# Reading a nanobody interface, mutation by mutation

Our starting design is a nanobody modelled against a VPS28 C-terminal domain-containing protein from Enterobacterales.

Target sequence: MTGWHLKLWRKSMLWKRERAATELGVSLRTYKSYENAKEVKRAVGLATVTLSLISMMPTLKTEQVSRERLVQLLGEMTESVNTEG

Starting nanobody: DVQLVESGGGLVQAGGSLRLSCAASGFTIGLYNTYWGRQAPGKGREWVSGISNNGDDIAYASSVKGRFTISRDNAKNTLYLQMNNLKPEDTALYYCAKLGPGPFAPKSEEGYYYWGQGTQVTVSS

In silico complex, binder last:
């Protein structure tokens, strides 16, 4: 995962960098360095999947979602961090 | 099949209002970040407004802030755009789109999916 991918993820969440830093448990200065890096640690990539999951839990609790759609959703969420080809 | 069907466009006088709808099928709209975009004749596509999957985060392009309001009804699986104080510059084909729920797969795809034919909004002076 590159800093560019992390930036796109944050924008897709409609978050400012300050919010993303808070959610990742790092300082704003550290978060800005992540977005500017050639590569970020795998742990940061896995954290983005977790944060995306947390954001959709209210909808998952209240909406009927078929097993097939849930598997499709989880597949989409994990694709960028999946190391198997 | 994933479908997004826009409606509510039309011809309106400057200063008027329209409400656009985007009916989603084949996916649960509240699980995805969604947005409205537009394309004026002879111009590129412009991002207009977005809403996060849980509805907590909302953003607007500066050109529409204060005039347009995005909303979503998860029970109807539908996204809305309320457009007030319309100007001739708002004349465009308006479309809705969904974004992926997590990080993109940047090598394989564009990272999100546009769907639907759009709905035409024409604002007369």
């Amino acid at each position: 995962m590159t800093g560019w991918h992390l930036k796109l993820w944050r924008k897709s969440m409609l978050w400012k960098r300050e919010r993303a830093a808070t959610e990742l448990g790092v300082s704003l200065r550290t978060y800005k360095s992540y977005e500017n890096a050639k590569e970020v640690k795998r742990a940061v990539g896995l954290a983005t999947v977790t944060l995306s999951l947390i954001s959709m839990m209210p909808t998952l609790k209240t909406e009927q979602v078929s097993r097939e759609r849930l598997v499709q959703l989880l597949g989409e969420m994990t694709e960028s961090v999946n190391t198997e080809g | 099949d994933v479908q997004l069907v826009e409606s509510g466009g039309g011809l309106v006088q400057a200063g008027g209002s329209l409400r656009l709808s985007c009916a989603a099928s084949g996916f649960t709209i509240g699980l995805y970040n969604t947005y409205w975009g537009r394309q004026a004749p002879g111009k590129g596509r412009e991002w207009v407004s977005g809403i996060s999957n849980n509805g907590d985060d909302i953003a607007y392009a500066s050109s529409v802030k204060g005039r347009f309001t995005i909303s979503r009804d998860n029970a109807k699986n539908t996204l809305y755009l309320q457009m007030n104080n319309l100007k001739p510059e708002d004349t465009a084909l308006y479309y809705c789109a969904k974004l992926g729920p997590g990080p993109f797969a940047p090598k394989s795809e564009e990272g999100y999916y546009y769907w639907g034919q759009g709905t035409q909004v024409t604002v007369s002076s």

Numbering is sequential along each chain, with no antibody scheme. In the binder's first loop, CDR1, Leu31 sits in a largely hydrophobic patch, Tyr32 hydrogen-bonds to target Glu76, and Asn33 to the backbone of target Ser12. CDR2 reaches target Leu14, Arg19 and Ser55, while CDR3 lays its prolines against the target's helices.

Every structure and every effect on binding here comes from computation, not experiment. Each trial mutates the working design, the best binder so far, and is compared with it.

## p.Asp57Asn

Asp57 rests against target Leu14 and forms a salt bridge with target Arg19. What happens without its charge?

Predicted affinity holds steady, and Asp57 stays. Asparagine keeps the leucine contact but loses the bridge, which apparently contributes little overall.

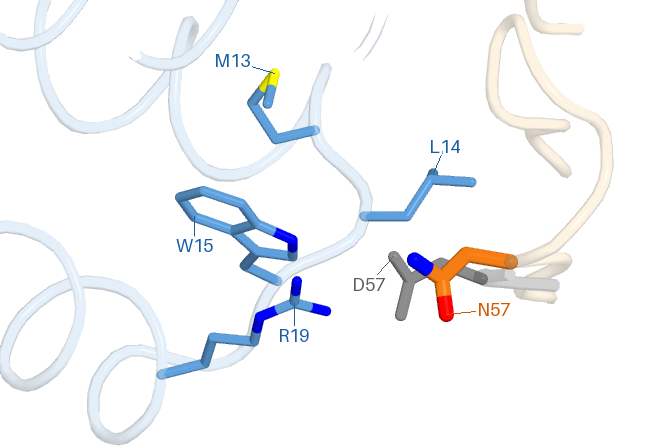
p.Asp57Asn, with the old side chain gray, the new one orange, and target Met13, Leu14, Trp15 and Arg19 blue. Here and below, any dashes link polar atoms that lie close in one sampled model; the discussion ignores those that don't recur across predictions.

## p.Pro103Leu

Pro103 in CDR3 meets target Trp9, Thr48 and Val49, and its backbone hydrogen-bonds to target Ser80. How does a more flexible leucine fare?

Predicted binding is about the same, so proline remains. Leucine only grazes target His5 and Ser12, but new packing elsewhere, including binder Phe104 against target Ser80, may compensate.

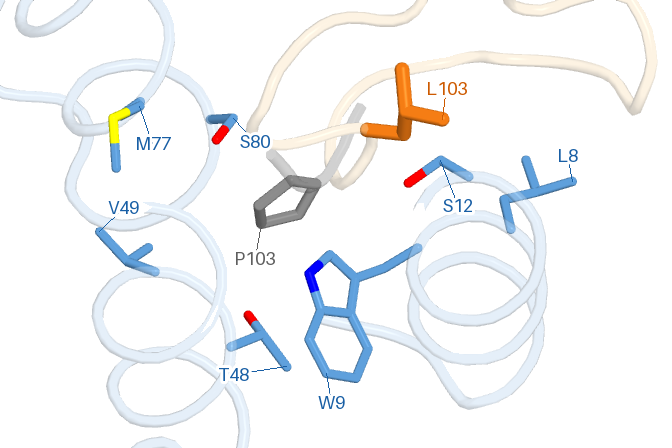
p.Pro103Leu with target Trp9, Ser12, Thr48, Val49 and Ser80.

## p.Gly30Leu and p.Leu31Asn

Gly30's backbone hydrogen-bonds to target Thr59, while Leu31 nestles among target Thr59, Leu60, Val65 and Leu73. What if leucine moves back one position and asparagine takes its place?

The pair is predicted to impair binding and is dropped. The variant cannot be placed reliably. A polar amide plausibly suits that oily patch poorly, though either mutation could be responsible.

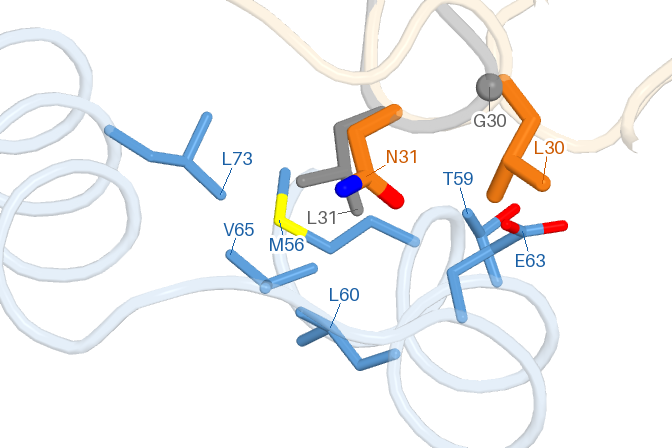
p.Gly30Leu and p.Leu31Asn, overlaid on the earlier pose, with target Thr59, Leu60, Val65 and Leu73.

## p.Leu31Tyr

What if Leu31 alone changes, offering the same patch an aromatic ring?

Predicted affinity falls, and leucine stays. No dependable pose emerges, so we can only infer that tyrosine is too bulky or too polar here.

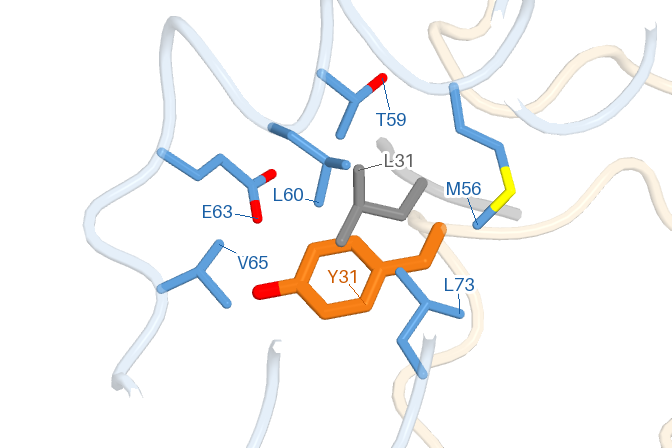
p.Leu31Tyr with target Thr59, Leu60, Val65 and Leu73.

## p.Leu31Val

And if Leu31 gives way to valine, still hydrophobic but shorter?

This is predicted to destabilize the complex and is set aside. The pose is again uncertain, but the result suggests that the patch needs leucine's reach and shape as well as its hydrophobicity.

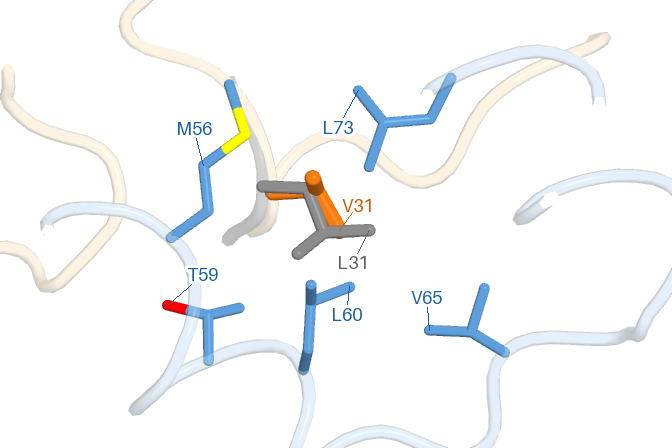
p.Leu31Val with target Thr59, Leu60, Val65 and Leu73.

## p.Phe27Trp

Phe27 in CDR1 just brushes target Arg69. What does a larger ring do?

Predicted affinity hardly moves, and Phe27 remains. Tryptophan merely skims target Arg69 and Gln72, probably too peripheral to bury its extra surface.

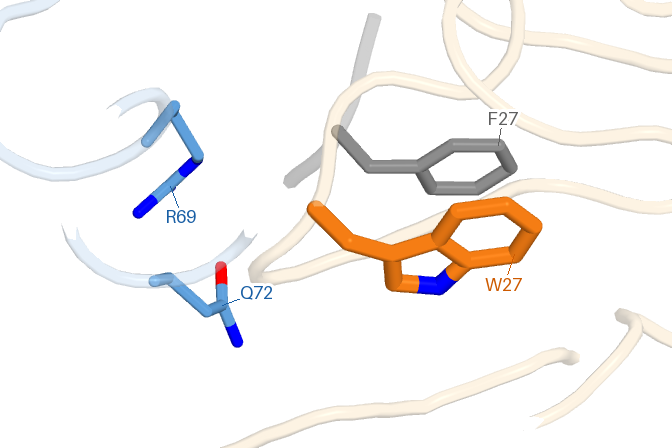
p.Phe27Trp with target Arg69 and Gln72.

## p.Gly102Asn and p.Ala105Lys

In CDR3, Gly102 lightly touches target Trp9, Ser52 and Met77, and Ala105 grazes target Ser80. What follows when both become larger and polar?

Predicted affinity rises, and this becomes the working design. Asn102 only brushes target Glu79 and Ser80, and Lys105 finds no lasting partner. Binder Phe104, however, gains contacts with target Met1, His5 and Ser80, while binder Pro101 gives up target Ser52 and Leu73. The loop may settle differently, but neither mutation can be credited alone.

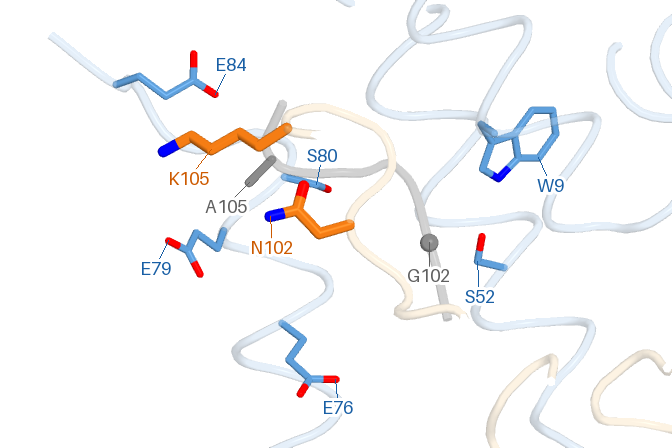
p.Gly102Asn and p.Ala105Lys with target Trp9, Ser52, Glu79 and Ser80.

## p.Asn54Asp

Asn54 in CDR2 makes glancing contact with target Ser55. Does a negative charge on the same shape matter?

Predicted affinity decreases, so asparagine stays. Aspartate leans on target Pro58, and binder Asn53 trades packing against target Ser55 for a hydrogen bond to its backbone. These contacts do not explain the loss.

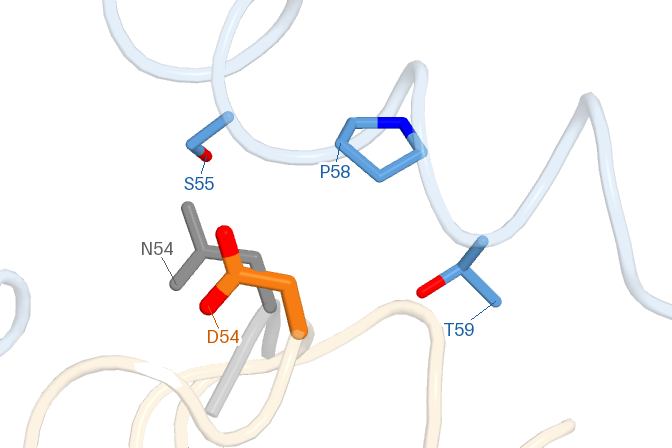
p.Asn54Asp with target Ser55, Pro58 and Thr59.

## p.Pro106Ala

Pro106 in CDR3 now lies against target Trp4 and His5. What comes of replacing its ring with a methyl group?

The mutation is predicted to improve binding greatly and joins the working design. Ala106's backbone hydrogen-bonds to target His5, binder Phe104 packs against that histidine, and binder Thr28 bonds to target Arg69. Alanine has an amide hydrogen and a backbone freedom that proline lacks, and either may help.

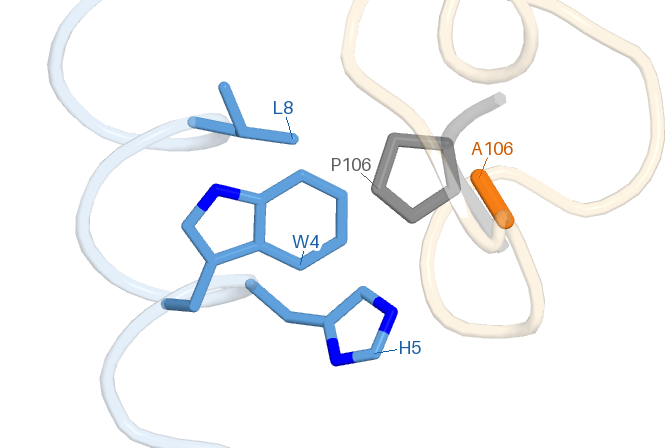
p.Pro106Ala with target Trp4, His5 and Leu8.

## p.Phe104Tyr

Phe104 contacts target Met1, His5, Trp9, Thr48 and Ser80, with a backbone hydrogen bond to the histidine. What does adding a hydroxyl do?

Predicted binding is essentially unchanged, and tyrosine is not adopted. It hydrogen-bonds to target Thr48, but its packing shifts and binder Thr28 releases target Arg69, perhaps an even trade.

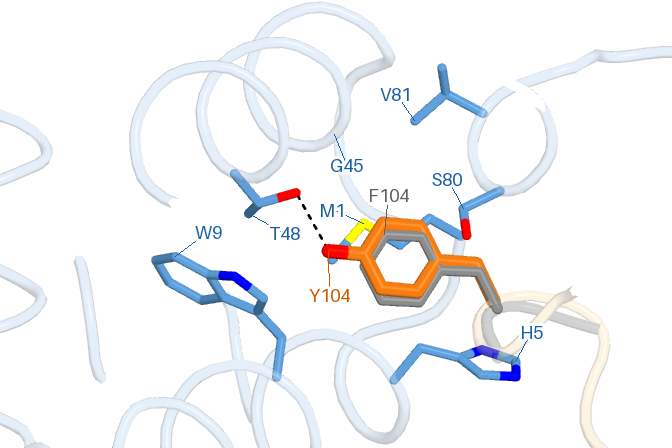
p.Phe104Tyr with target Met1, His5, Trp9, Thr48 and Ser80.

## p.Phe104Gly

What if Phe104, with all that packing, loses its side chain altogether?

Glycine is predicted to stabilize the complex and is carried forward. It keeps the bond to target His5 and adds a backbone-to-backbone hydrogen bond with target Glu79. Binder Leu99, Pro103 and Lys105 now meet target Glu76, Glu79 and Glu84, respectively. A closer fit of the whole loop seems to outweigh an aromatic ring.

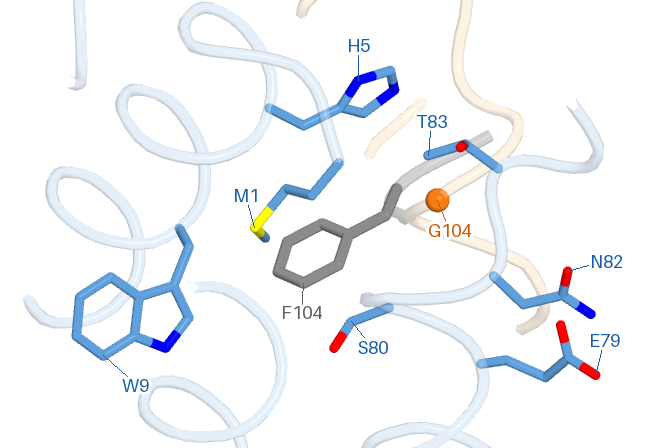
p.Phe104Gly with target Met1, His5, Trp9, Glu79 and Ser80.

## p.Leu31Tyr with the altered CDR3

Leu31 still sits among target Leu60, Val65 and Leu73. How does tyrosine fare in this working design?

Predicted affinity falls sharply, and leucine is retained. Tyrosine lies against target Thr59 and Glu63 instead, and binder Lys98 loses its salt bridge to target Glu76. The ring probably cannot fit the hydrophobic patch, and so disturbs the wider interface.

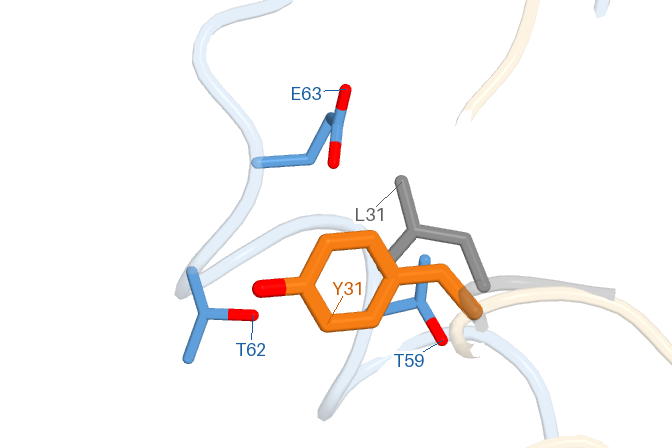
p.Leu31Tyr, with the earlier binder overlaid on the new pose, beside target Thr59, Thr62 and Glu63.

## p.Lys98His

Lys98, at the base of CDR3, pairs with target Glu76. What happens with histidine there?

It is predicted to impair binding severely, so lysine stays. Histidine makes no stable contact, and binder Tyr32 and Leu99 also stop packing against the glutamate. Shorter and mostly uncharged, histidine likely cannot replace a salt bridge that organizes its neighbours.

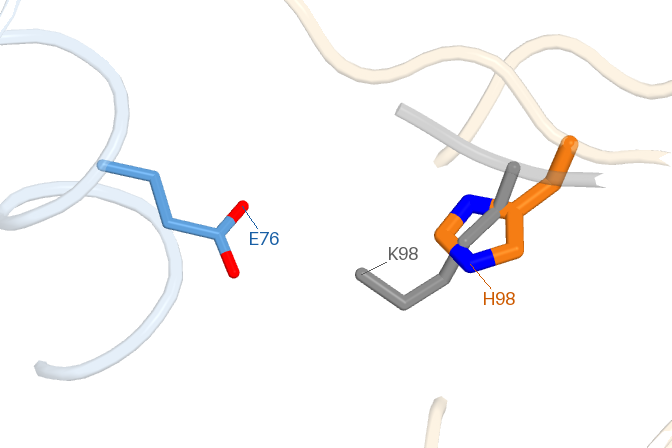
p.Lys98His with target Glu76.

## p.Glu110Asp

Glu110 in CDR3 has no regular partner on the target. Does shortening it matter?

Predicted affinity stays level, and glutamate remains. Aspartate keeps the charge and is equally unengaged, so the interface presumably feels little difference.

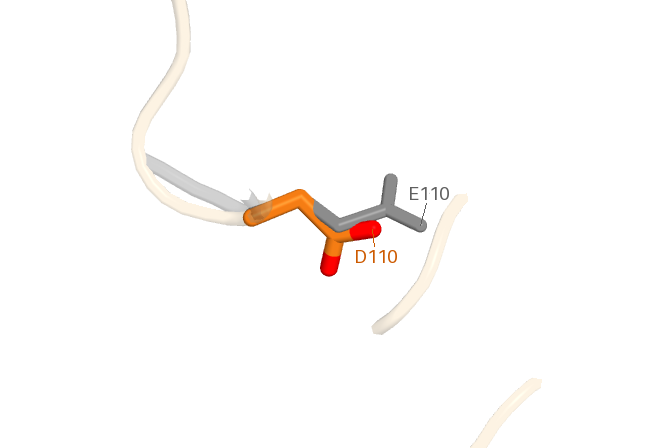
p.Glu110Asp, with no target residue near enough to draw.

## p.Tyr35Asp

Tyr35 in CDR1 covers target Ser12 and Leu14 and hydrogen-bonds to the serine's backbone. How does a small acid compare?

Predicted affinity decreases, and tyrosine is kept. Aspartate loses these contacts, probably because it is too short and cannot donate a hydrogen bond as the hydroxyl can.

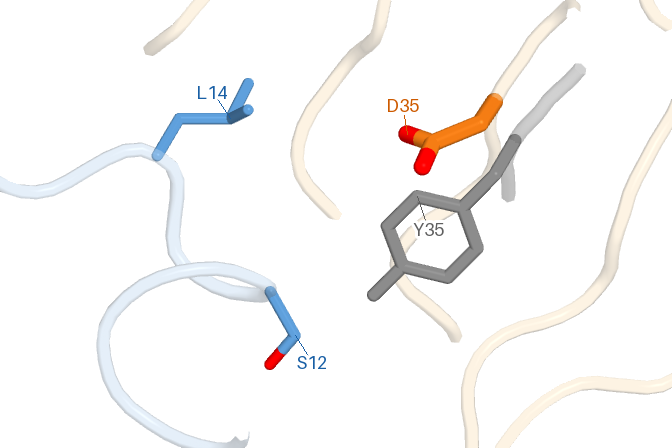
p.Tyr35Asp with target Ser12 and Leu14.

## p.Gly26Thr

Gly26 in CDR1 hydrogen-bonds through its backbone to target Gln72. What does a branched side chain change?

Predicted binding is much as before, so glycine stays. Threonine loses the bond and only skirts target Arg69 and Gln72, suggesting that this contact is dispensable.

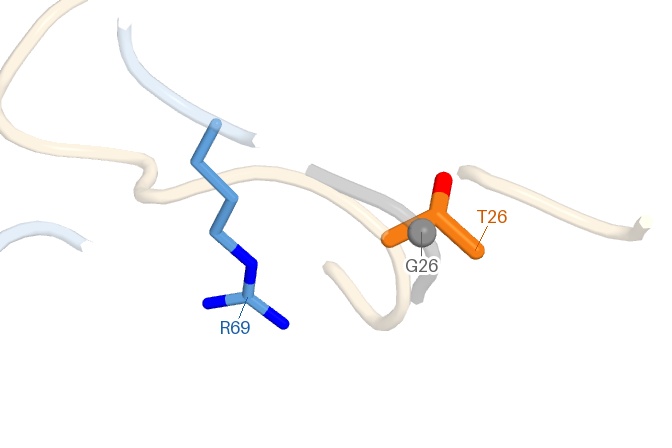
p.Gly26Thr with target Arg69.

## p.Gly100His

Gly100 in CDR3 scarcely reaches target Glu76. What happens when histidine faces this acidic surface?

The mutation is predicted to destabilize the complex strongly and is discarded. Histidine does pack against target Glu76 and hydrogen-bond to target Glu79, but binder Leu99 and Pro103 lose their packing along that helix. Its bulk may wedge the loop away.

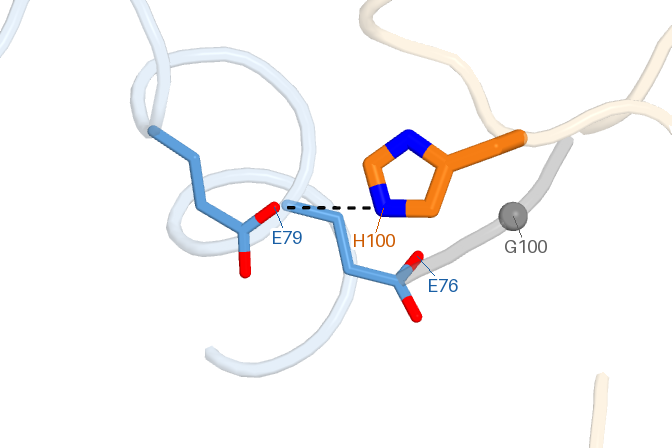
p.Gly100His with target Glu76 and Glu79.

## p.Gly55Ser

Binder Gly55 in CDR2 has no persistent contact with the target. What does a small polar side chain bring?

Predicted affinity is about equal, and glycine remains. Serine finds no partner either, which likely explains the indifference.

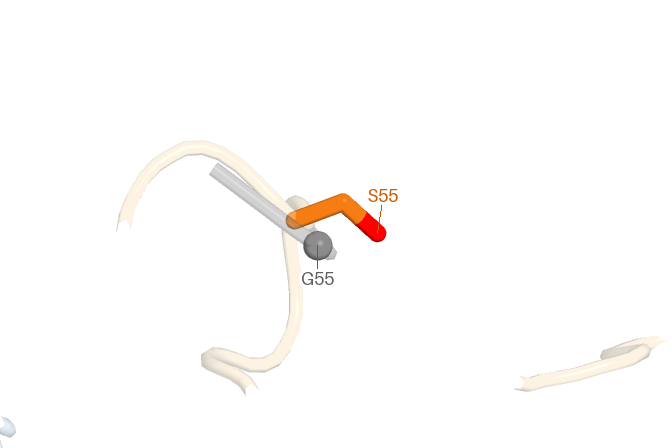
p.Gly55Ser, with no target residue within drawing distance.

## p.Gly30Asp and p.Ala106Asp

Gly30 now only grazes target Thr59, while Ala106's backbone bonds to target His5. What if both become acidic?

Predicted affinity falls steeply, and neither mutation is kept. No trustworthy pose is available to explain why. Burying either charge could be costly, but the trial cannot separate them.

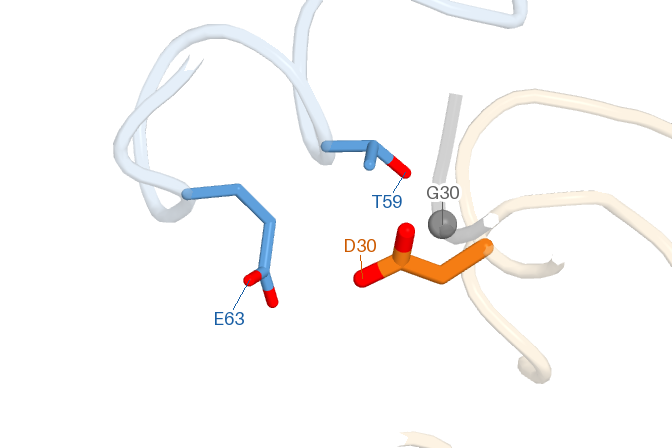
p.Gly30Asp with target Thr59 and Glu63.

## What does this target want from a binder?

The best design overall carries p.Gly102Asn, p.Phe104Gly, p.Ala105Lys and p.Pro106Ala, all in CDR3. It is predicted to bind far better than the start, and its interface is modelled with confidence.

Final nanobody: DVQLVESGGGLVQAGGSLRLSCAASGFTIGLYNTYWGRQAPGKGREWVSGISNNGDDIAYASSVKGRFTISRDNAKNTLYLQMNNLKPEDTALYYCAKLGPNPGKAKSEEGYYYWGQGTQVTVSS

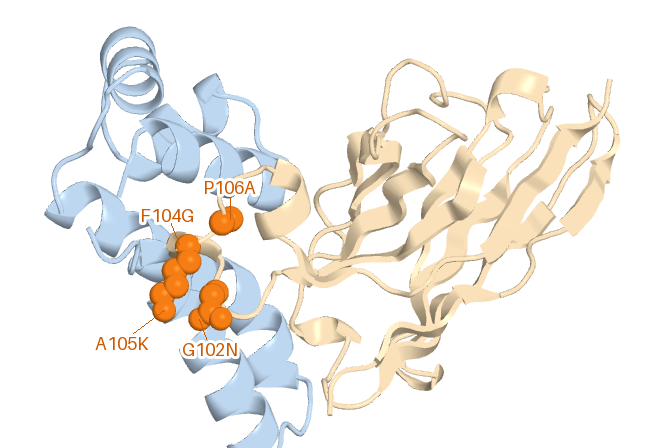
The final complex, with the target pale blue, the binder pale orange, and side chains that differ from the start as orange spheres.

The predictions favor an interface carried by binder Leu31, Tyr35 and Lys98. Position 31 needs leucine's aliphatic shape for target Leu60, Val65 and Leu73. Position 35 suits an aromatic hydrogen-bond donor over target Ser12 and Leu14, and position 98 a long, positive side chain for target Glu76. Binder Tyr32 and Asn33 hydrogen-bond to the target in both the starting and final models, but no trial tests them.

In CDR3, the predictions favor small residues: glycine at 100, apparently to leave room, and glycine at 104 and alanine at 106, whose backbones bond to the target. Asn102 and Lys105 are supported only as a pair. Binder positions 26, 27, 55, 57, 103 and 110 tolerate the substitutions tried, without predicted gain.

They disfavor a shorter or aromatic residue at 31, histidine at 98 or 100, aspartate at 35 or 54, and both paired mutations involving position 30. A new contact alone is a poor guide to predicted affinity, because what the rest of the loop gains or loses can matter more.